Engineer: The target is a secretin/TonB short N-terminal domain-containing protein from unclassified Acidobacteriota, possibly just one domain of it.

Target sequence: MTISTLILTALLAQAQLITLDARDMDLGDFLRFMGQVADMNVVIHPAVQGKINLMVKEARWDQVLDMVLKTHGLAKEVEGNIMRIFPLANLEAEARQKAAAEQACLNALPLQTHTYFLNYAKAENIAPIISRMLSPRGSVVAYPARNAVIVRDIRNAEQCSP

Starting minibinder, 88 residues: SKEEILKEYYELVAIVSFLYLFFLDGGNEKNRKKLKKFFEELEEELKKDGFKDPKIKVYYEVKKDDIDVYVSINGLTTNEEIKKYFKQ

How does it sit?

Analyst: All structures and binding effects here are computed, not measured. Residues numbered above 100 are the target's; the rest are the binder's. The binder's first helix lies across the target, with Glu11 at the loop around Tyr120, Leu12, Ile15, Val16 and Leu19 against a hydrophobic patch including Ile130 and Met133, and Phe23 beside His114. This design is our initial baseline.

Engineer: What happens to predicted binding with p.Glu11Lys?

Analyst: It gets much weaker. Glu11 hydrogen-bonds to the target backbone at Asn119, Tyr120 and Ala121, whereas the variant has no reliable placement. A carboxylate can accept bonds from backbone NH groups and lysine's amine cannot, which probably explains it.

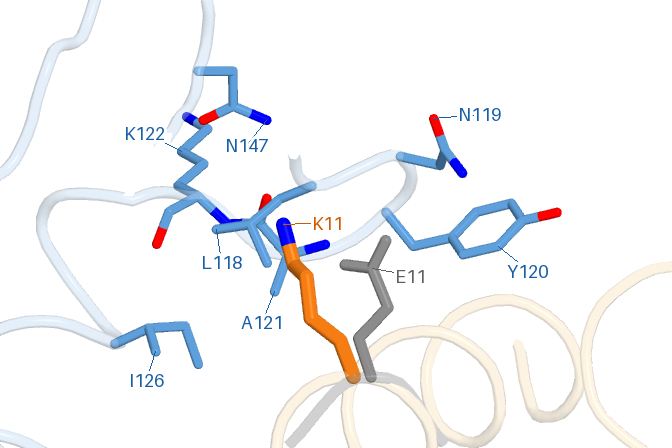
p.Glu11Lys overlaid on the earlier pose near target Asn119, Tyr120 and Ala121, with the old side chain gray, the new orange and target residues blue. Dashes in these pictures mark polar contacts in a single prediction; some don't hold up in repeat predictions, and the text doesn't count them.

Engineer: Does p.Glu11Val + p.Phe18Gln + p.Asp25Asn improve predicted affinity?

Analyst: No, it drops. Val11 touches target Leu118 and Ala121 but loses the backbone hydrogen bonds, a likely cost. Gln18 trades His114 contact for a bond to Tyr116, and Asn25 removes a like charge beside Glu158. The separate effects are unresolved.

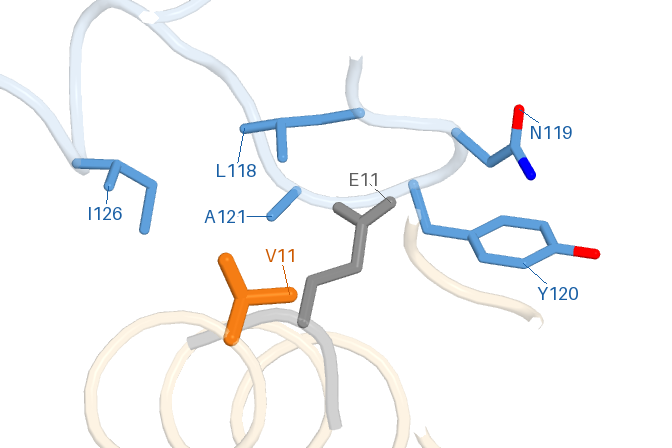
p.Glu11Val beside target Leu118, Tyr120 and Ala121.

Engineer: Is p.Phe22Tyr + p.Phe23Leu + p.Leu24Tyr expected to bind worse than the baseline?

Analyst: No, better, and it becomes the baseline. Leu24 only grazes target Met133, whereas Tyr24 lies against Asp153 and hydrogen-bonds to it. Backbone bonds form from Leu23 to Asn156 and Tyr24 to Ala157, while position 22 lets go of Arg155. Firmer loop anchoring may be responsible, though no substitution is isolated.

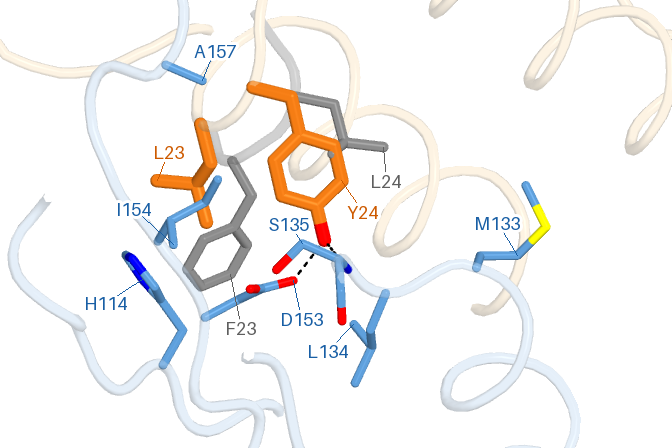
p.Phe23Leu + p.Leu24Tyr near target His114, Asp153 and Ala157.

Engineer: Claim: p.Lys7Met + p.Ile15Phe and the baseline are predicted to bind about equally. True or false?

Analyst: False; the variant is computed to bind far worse. Met7 keeps the contact with target Tyr120. Phe15 adds Val149 to its neighbours Tyr116 and Ile130, but binder Leu19 leaves Val151. The ring may be too bulky here, though Met7 could contribute.

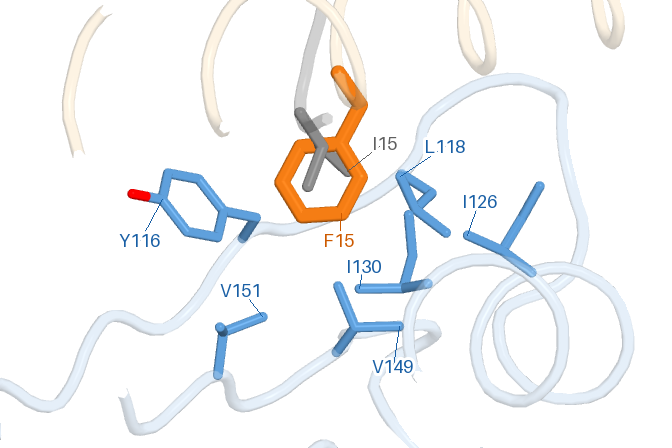
p.Ile15Phe among target Tyr116, Ile130 and Val149.

Engineer: How does p.Leu23Gln stack up against the baseline?

Analyst: Ahead in predicted binding, so it carries forward. Leucine simply leans on target His114 and Arg155. Glutamine keeps the Arg155 contact and Asn156 backbone bond, adding hydrogen bonds to His114 and the backbone of Asp153 and Ile154. Its amide, both donor and acceptor, apparently suits this polar edge.

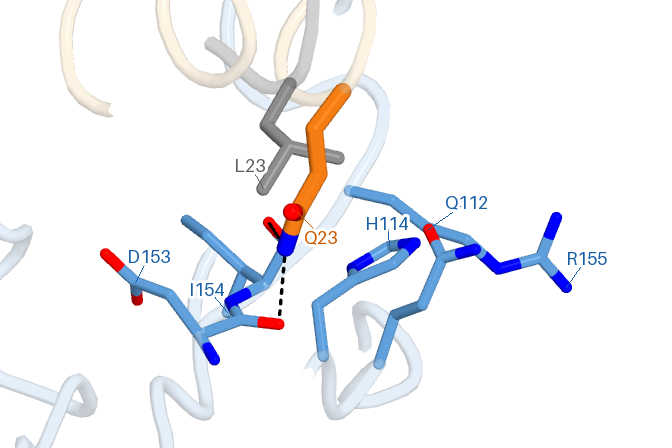
p.Leu23Gln beside target His114, Asp153 and Ile154.

Engineer: What do the predictions say if we go with p.Leu19Ile + p.Tyr24Glu + p.Asn31Leu?

Analyst: Binding weakens sharply. Glu24 gives up tyrosine's bond to target Asp153 and, despite bonding to nearby backbone, puts negative charge beside Glu158, plausibly a penalty. Ile19 shifts from Val151 to Tyr116 and Ile130, and binder Gln23 loses its His114 bond. Position 31 makes no lasting contact either way.

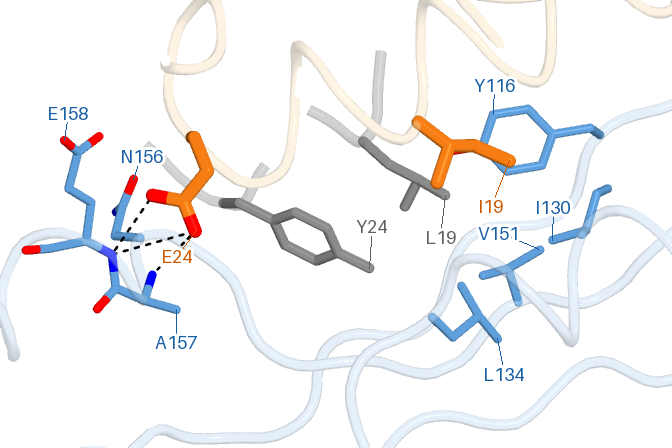
p.Tyr24Glu + p.Leu19Ile near target Ile130, Val151 and Glu158.

Engineer: Can you tell me whether p.Asp25Phe raises the modelled affinity?

Analyst: It lowers it. Asp25 rests against target Glu158; phenylalanine bonds to that residue through its backbone and reaches Leu134, Ser135 and Asp153. Meanwhile binder Ile15 loses Tyr116 and Ile130, so fitting the ring may unseat the helix.

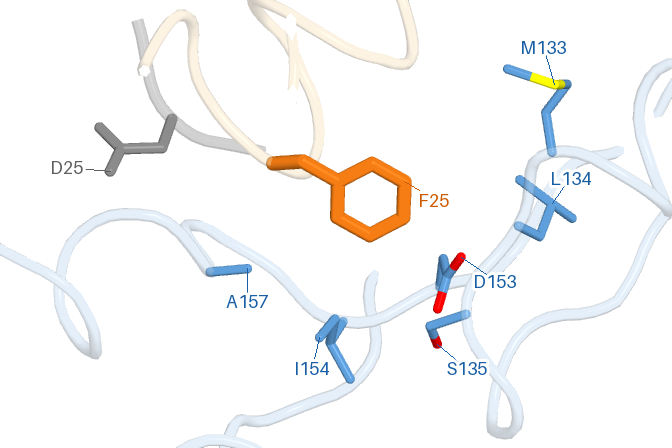
p.Asp25Phe near target Leu134, Ser135 and Asp153, with the old binder overlaid on the new pose.

Engineer: Is p.Phe18Met + p.Asp25Phe + p.Glu81Thr a worse predicted binder than the baseline?

Analyst: Yes, far worse. Met18 loses target His114, Thr81 loses glutamate's bond to Tyr120, and this time Phe25 merely brushes Asn156 and Glu158. Binder Gln23 also sheds its bonds to His114, Asp153 and Ile154. Several losses probably add up.

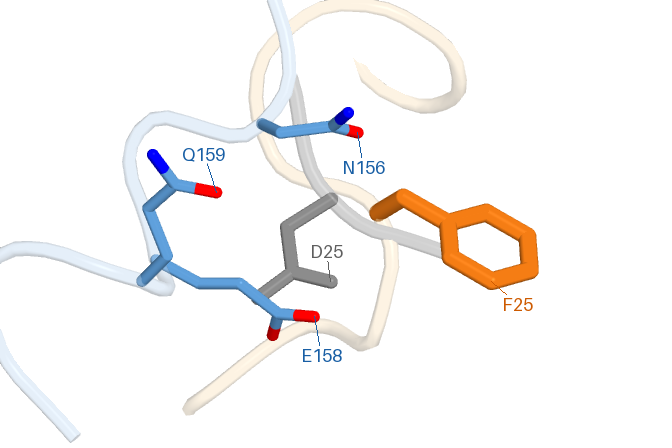
p.Asp25Phe beside target Asn156 and Glu158.

Engineer: True or false: p.Ile15Trp + p.Tyr24Ser roughly matches the baseline's predicted binding.

Analyst: False; it is modelled as far weaker, with no dependable pose. Tryptophan may crowd Ile15's place against target Tyr116 and Ile130, while serine probably lacks tyrosine's reach to Asp153. Either could be responsible.

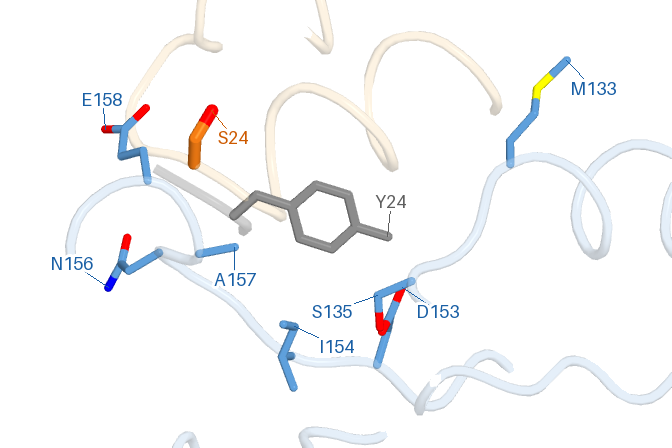
p.Tyr24Ser near target Asp153, Ile154 and Ala157.

Engineer: Where does p.Phe38Ala + p.Phe86Leu stand against the baseline?

Analyst: Behind it in predicted binding. On the binder's second helix, Phe38 covers target Ile129 and Met133, but alanine reaches only Met133. On the third, Leu86 loses phenylalanine's contact with Tyr116. Both rings probably help bury hydrophobic surface flanking the main helix.

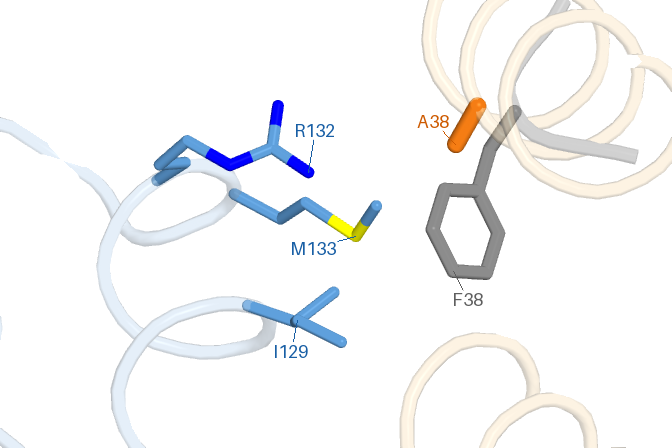
p.Phe38Ala facing target Ile129, Arg132 and Met133.

Engineer: What happens to computed binding with p.Tyr20His?

Analyst: It falls steeply. Tyr20 lies against target Met133 and hydrogen-bonds to its backbone; histidine holds no stable contact, presumably being too short. Binder Gln23 also loses its bonds to Asp153 and Ile154.

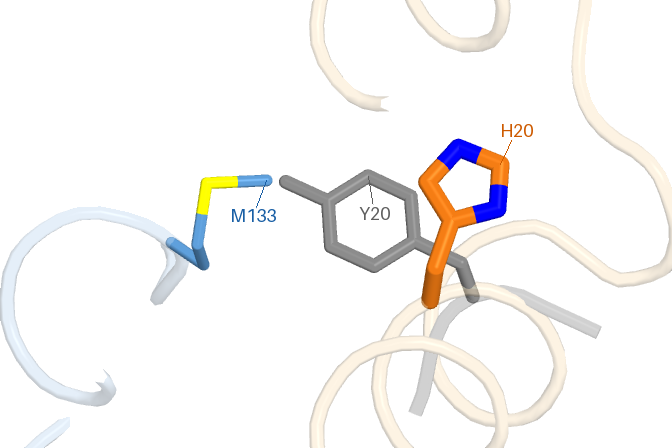
p.Tyr20His beside target Met133.

Engineer: Does p.Glu11Lys + p.Phe18Tyr improve expected affinity?

Analyst: No, the predicted drop is large, and the variant cannot be placed with confidence. Lysine again replaces the carboxylate that grips the target's loop backbone. That alone is enough to lose the pose in the starting design, so we learn little about Tyr18 near His114.

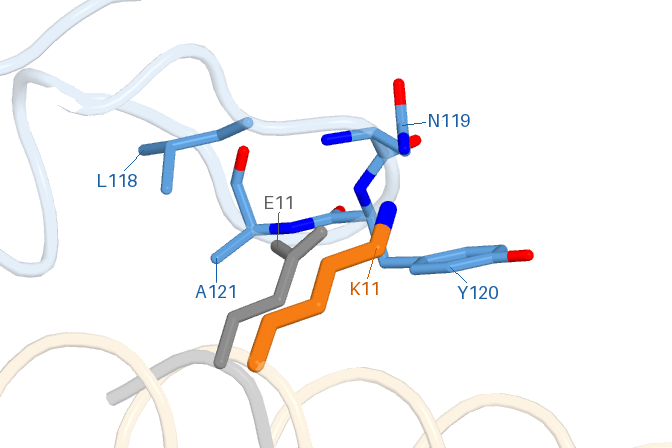
p.Glu11Lys overlaid on the earlier pose beside target Asn119, Tyr120 and Ala121.

Engineer: Is p.Glu8Asp + p.Leu19Glu + p.Tyr20Arg predicted to bind worse than the baseline?

Analyst: Yes, worse. Asp8 loses target Tyr120 but bonds to Ala121's backbone, and Arg20 preserves tyrosine's Met133 contacts. Glu19 bonds to His114 and Tyr116, yet puts charge against hydrophobic Val151, which may cost more than it gains. Binder Gln23 again loses Asp153 and Ile154.

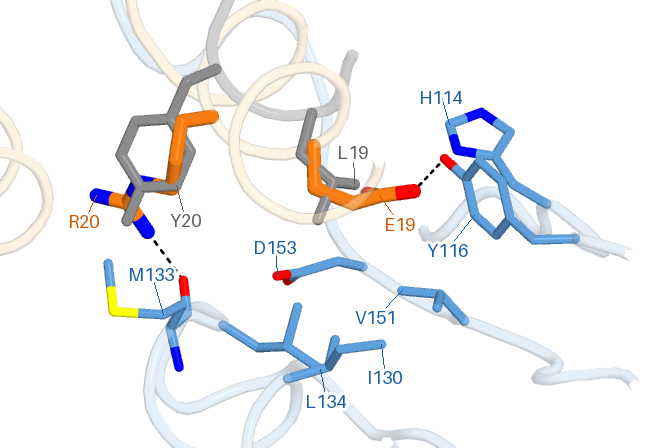
p.Leu19Glu + p.Tyr20Arg near target His114, Tyr116, Met133 and Val151.

Engineer: Claim: p.Tyr24Gly + p.Phe38Ile + p.Glu81Thr leaves predicted binding about unchanged.

Analyst: False; it is computed to be far worse, with no credible pose. The substitutions remove the side chains holding target Asp153, covering Ile129 and Met133, and bonding to Tyr120, respectively. Glycine may also loosen the binder's loop, but the blame cannot be divided.

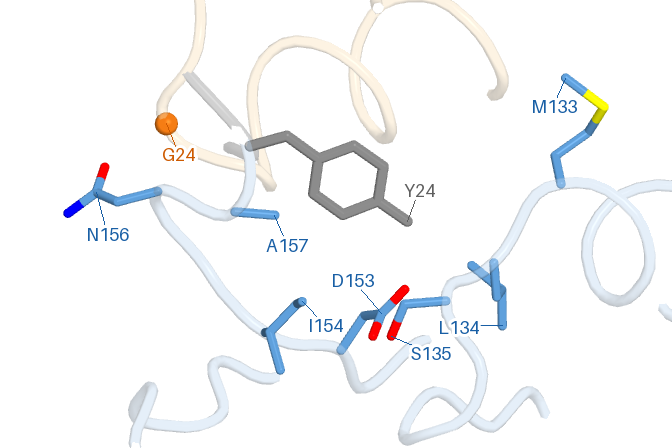
p.Tyr24Gly overlaid on the earlier pose near target Asp153, Ile154 and Ala157.

Engineer: How does p.Lys7Tyr + p.Glu8Gln compare with the baseline?

Analyst: It comes out ahead in predicted binding and becomes the baseline. Both positions still touch target Tyr120, and position 8 keeps Ala121. Tyr7 may offer a broader packing surface, but the local contacts don't explain the gain. Farther away, binder Leu19 gains Leu134, Tyr24 bonds to Ser135's backbone, and Gln23 exchanges its Asp153 bond for one to Ala157.

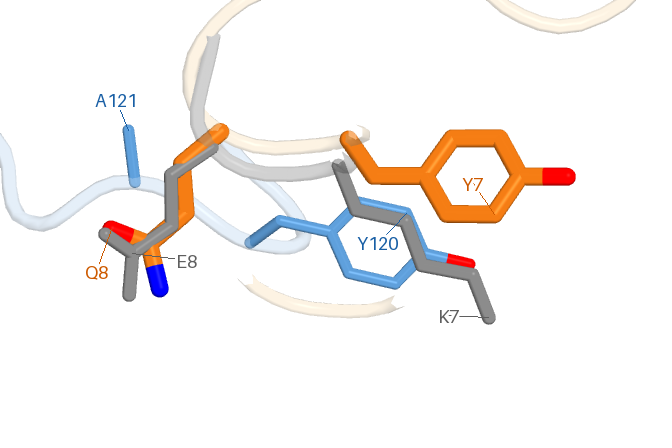
p.Lys7Tyr + p.Glu8Gln beside target Tyr120 and Ala121.

Engineer: And what does p.Phe18His do to modelled binding?

Analyst: It weakens it. Histidine keeps target His114 and adds a hydrogen bond to Tyr116, but binder Leu12 loses Ile130, Leu19 loses Leu134, and Asp25 loses its Ser161 bond. The new bond seemingly fails to repay those losses.

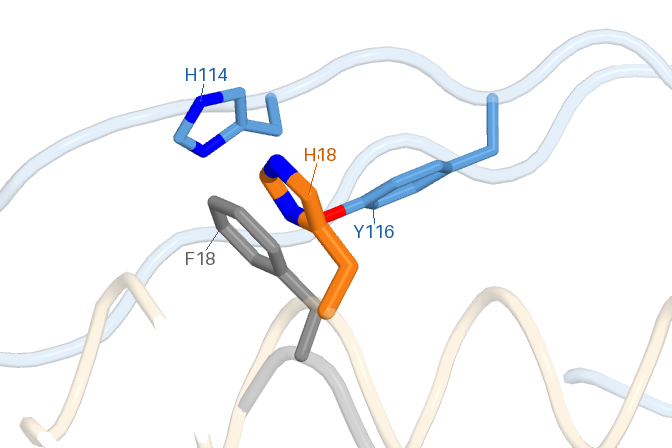
p.Phe18His beside target His114 and Tyr116.

Engineer: Does p.Val16Leu increase predicted affinity?

Analyst: No, it decreases. Valine touches target Met133, and leucine also reaches Ile130. However, binder Leu12 loses Ile130 and Leu19 loses Leu134, suggesting the longer side chain displaces its neighbours.

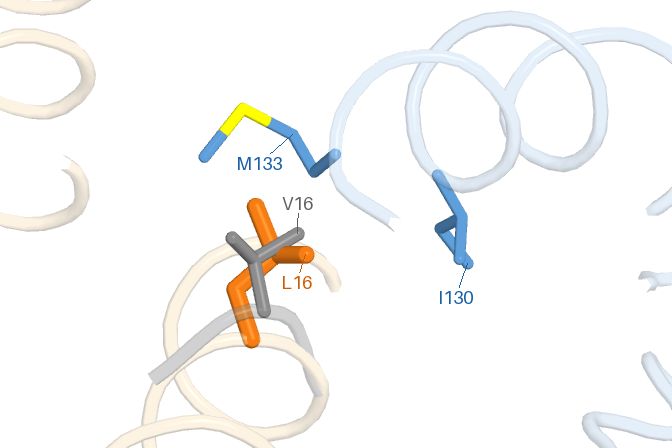
p.Val16Leu against target Ile130 and Met133.

Engineer: Which design is best overall?

Analyst: The one carrying p.Lys7Tyr + p.Glu8Gln + p.Phe22Tyr + p.Phe23Gln + p.Leu24Tyr. It is predicted to bind far better than the start, with a confidently modelled interface.

Its sequence: SKEEILYQYYELVAIVSFLYLYQYDGGNEKNRKKLKKFFEELEEELKKDGFKDPKIKVYYEVKKDDIDVYVSINGLTTNEEIKKYFKQ

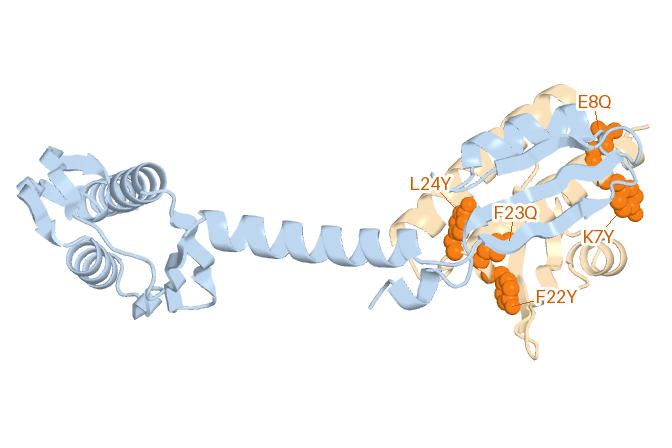
The whole final complex, with the target pale blue, the binder pale orange and side chains differing from the start as orange spheres.

Engineer: So what does this target want from a binder?

Analyst: The predictions favor a snug hydrophobic helix face between polar anchors. At one end, Glu11's carboxylate grips the target backbone from Asn119 to Ala121, with Tyr7 and Gln8, supported only as a pair, against Tyr120. In the middle, aliphatic Leu12, Ile15, Val16 and Leu19 fill the patch around Ile130, flanked by aromatic Phe18, Phe38 and Phe86, while Tyr20 reaches Met133's backbone. At the other end, Gln23's amide bonds to His114 and nearby backbone, and Tyr24 holds Asp153.

The predictions disfavor lysine at binder position 11, leucine at 16, histidine at 18 or 20, and phenylalanine at 25. On evidence from combined substitutions only, they also argue against bulky rings at 15, charge at 19, small or acidic residues at 24, and losing the rings at 38 and 86. Extra contacts at one position often coincide with weaker predicted binding when its neighbours lose theirs.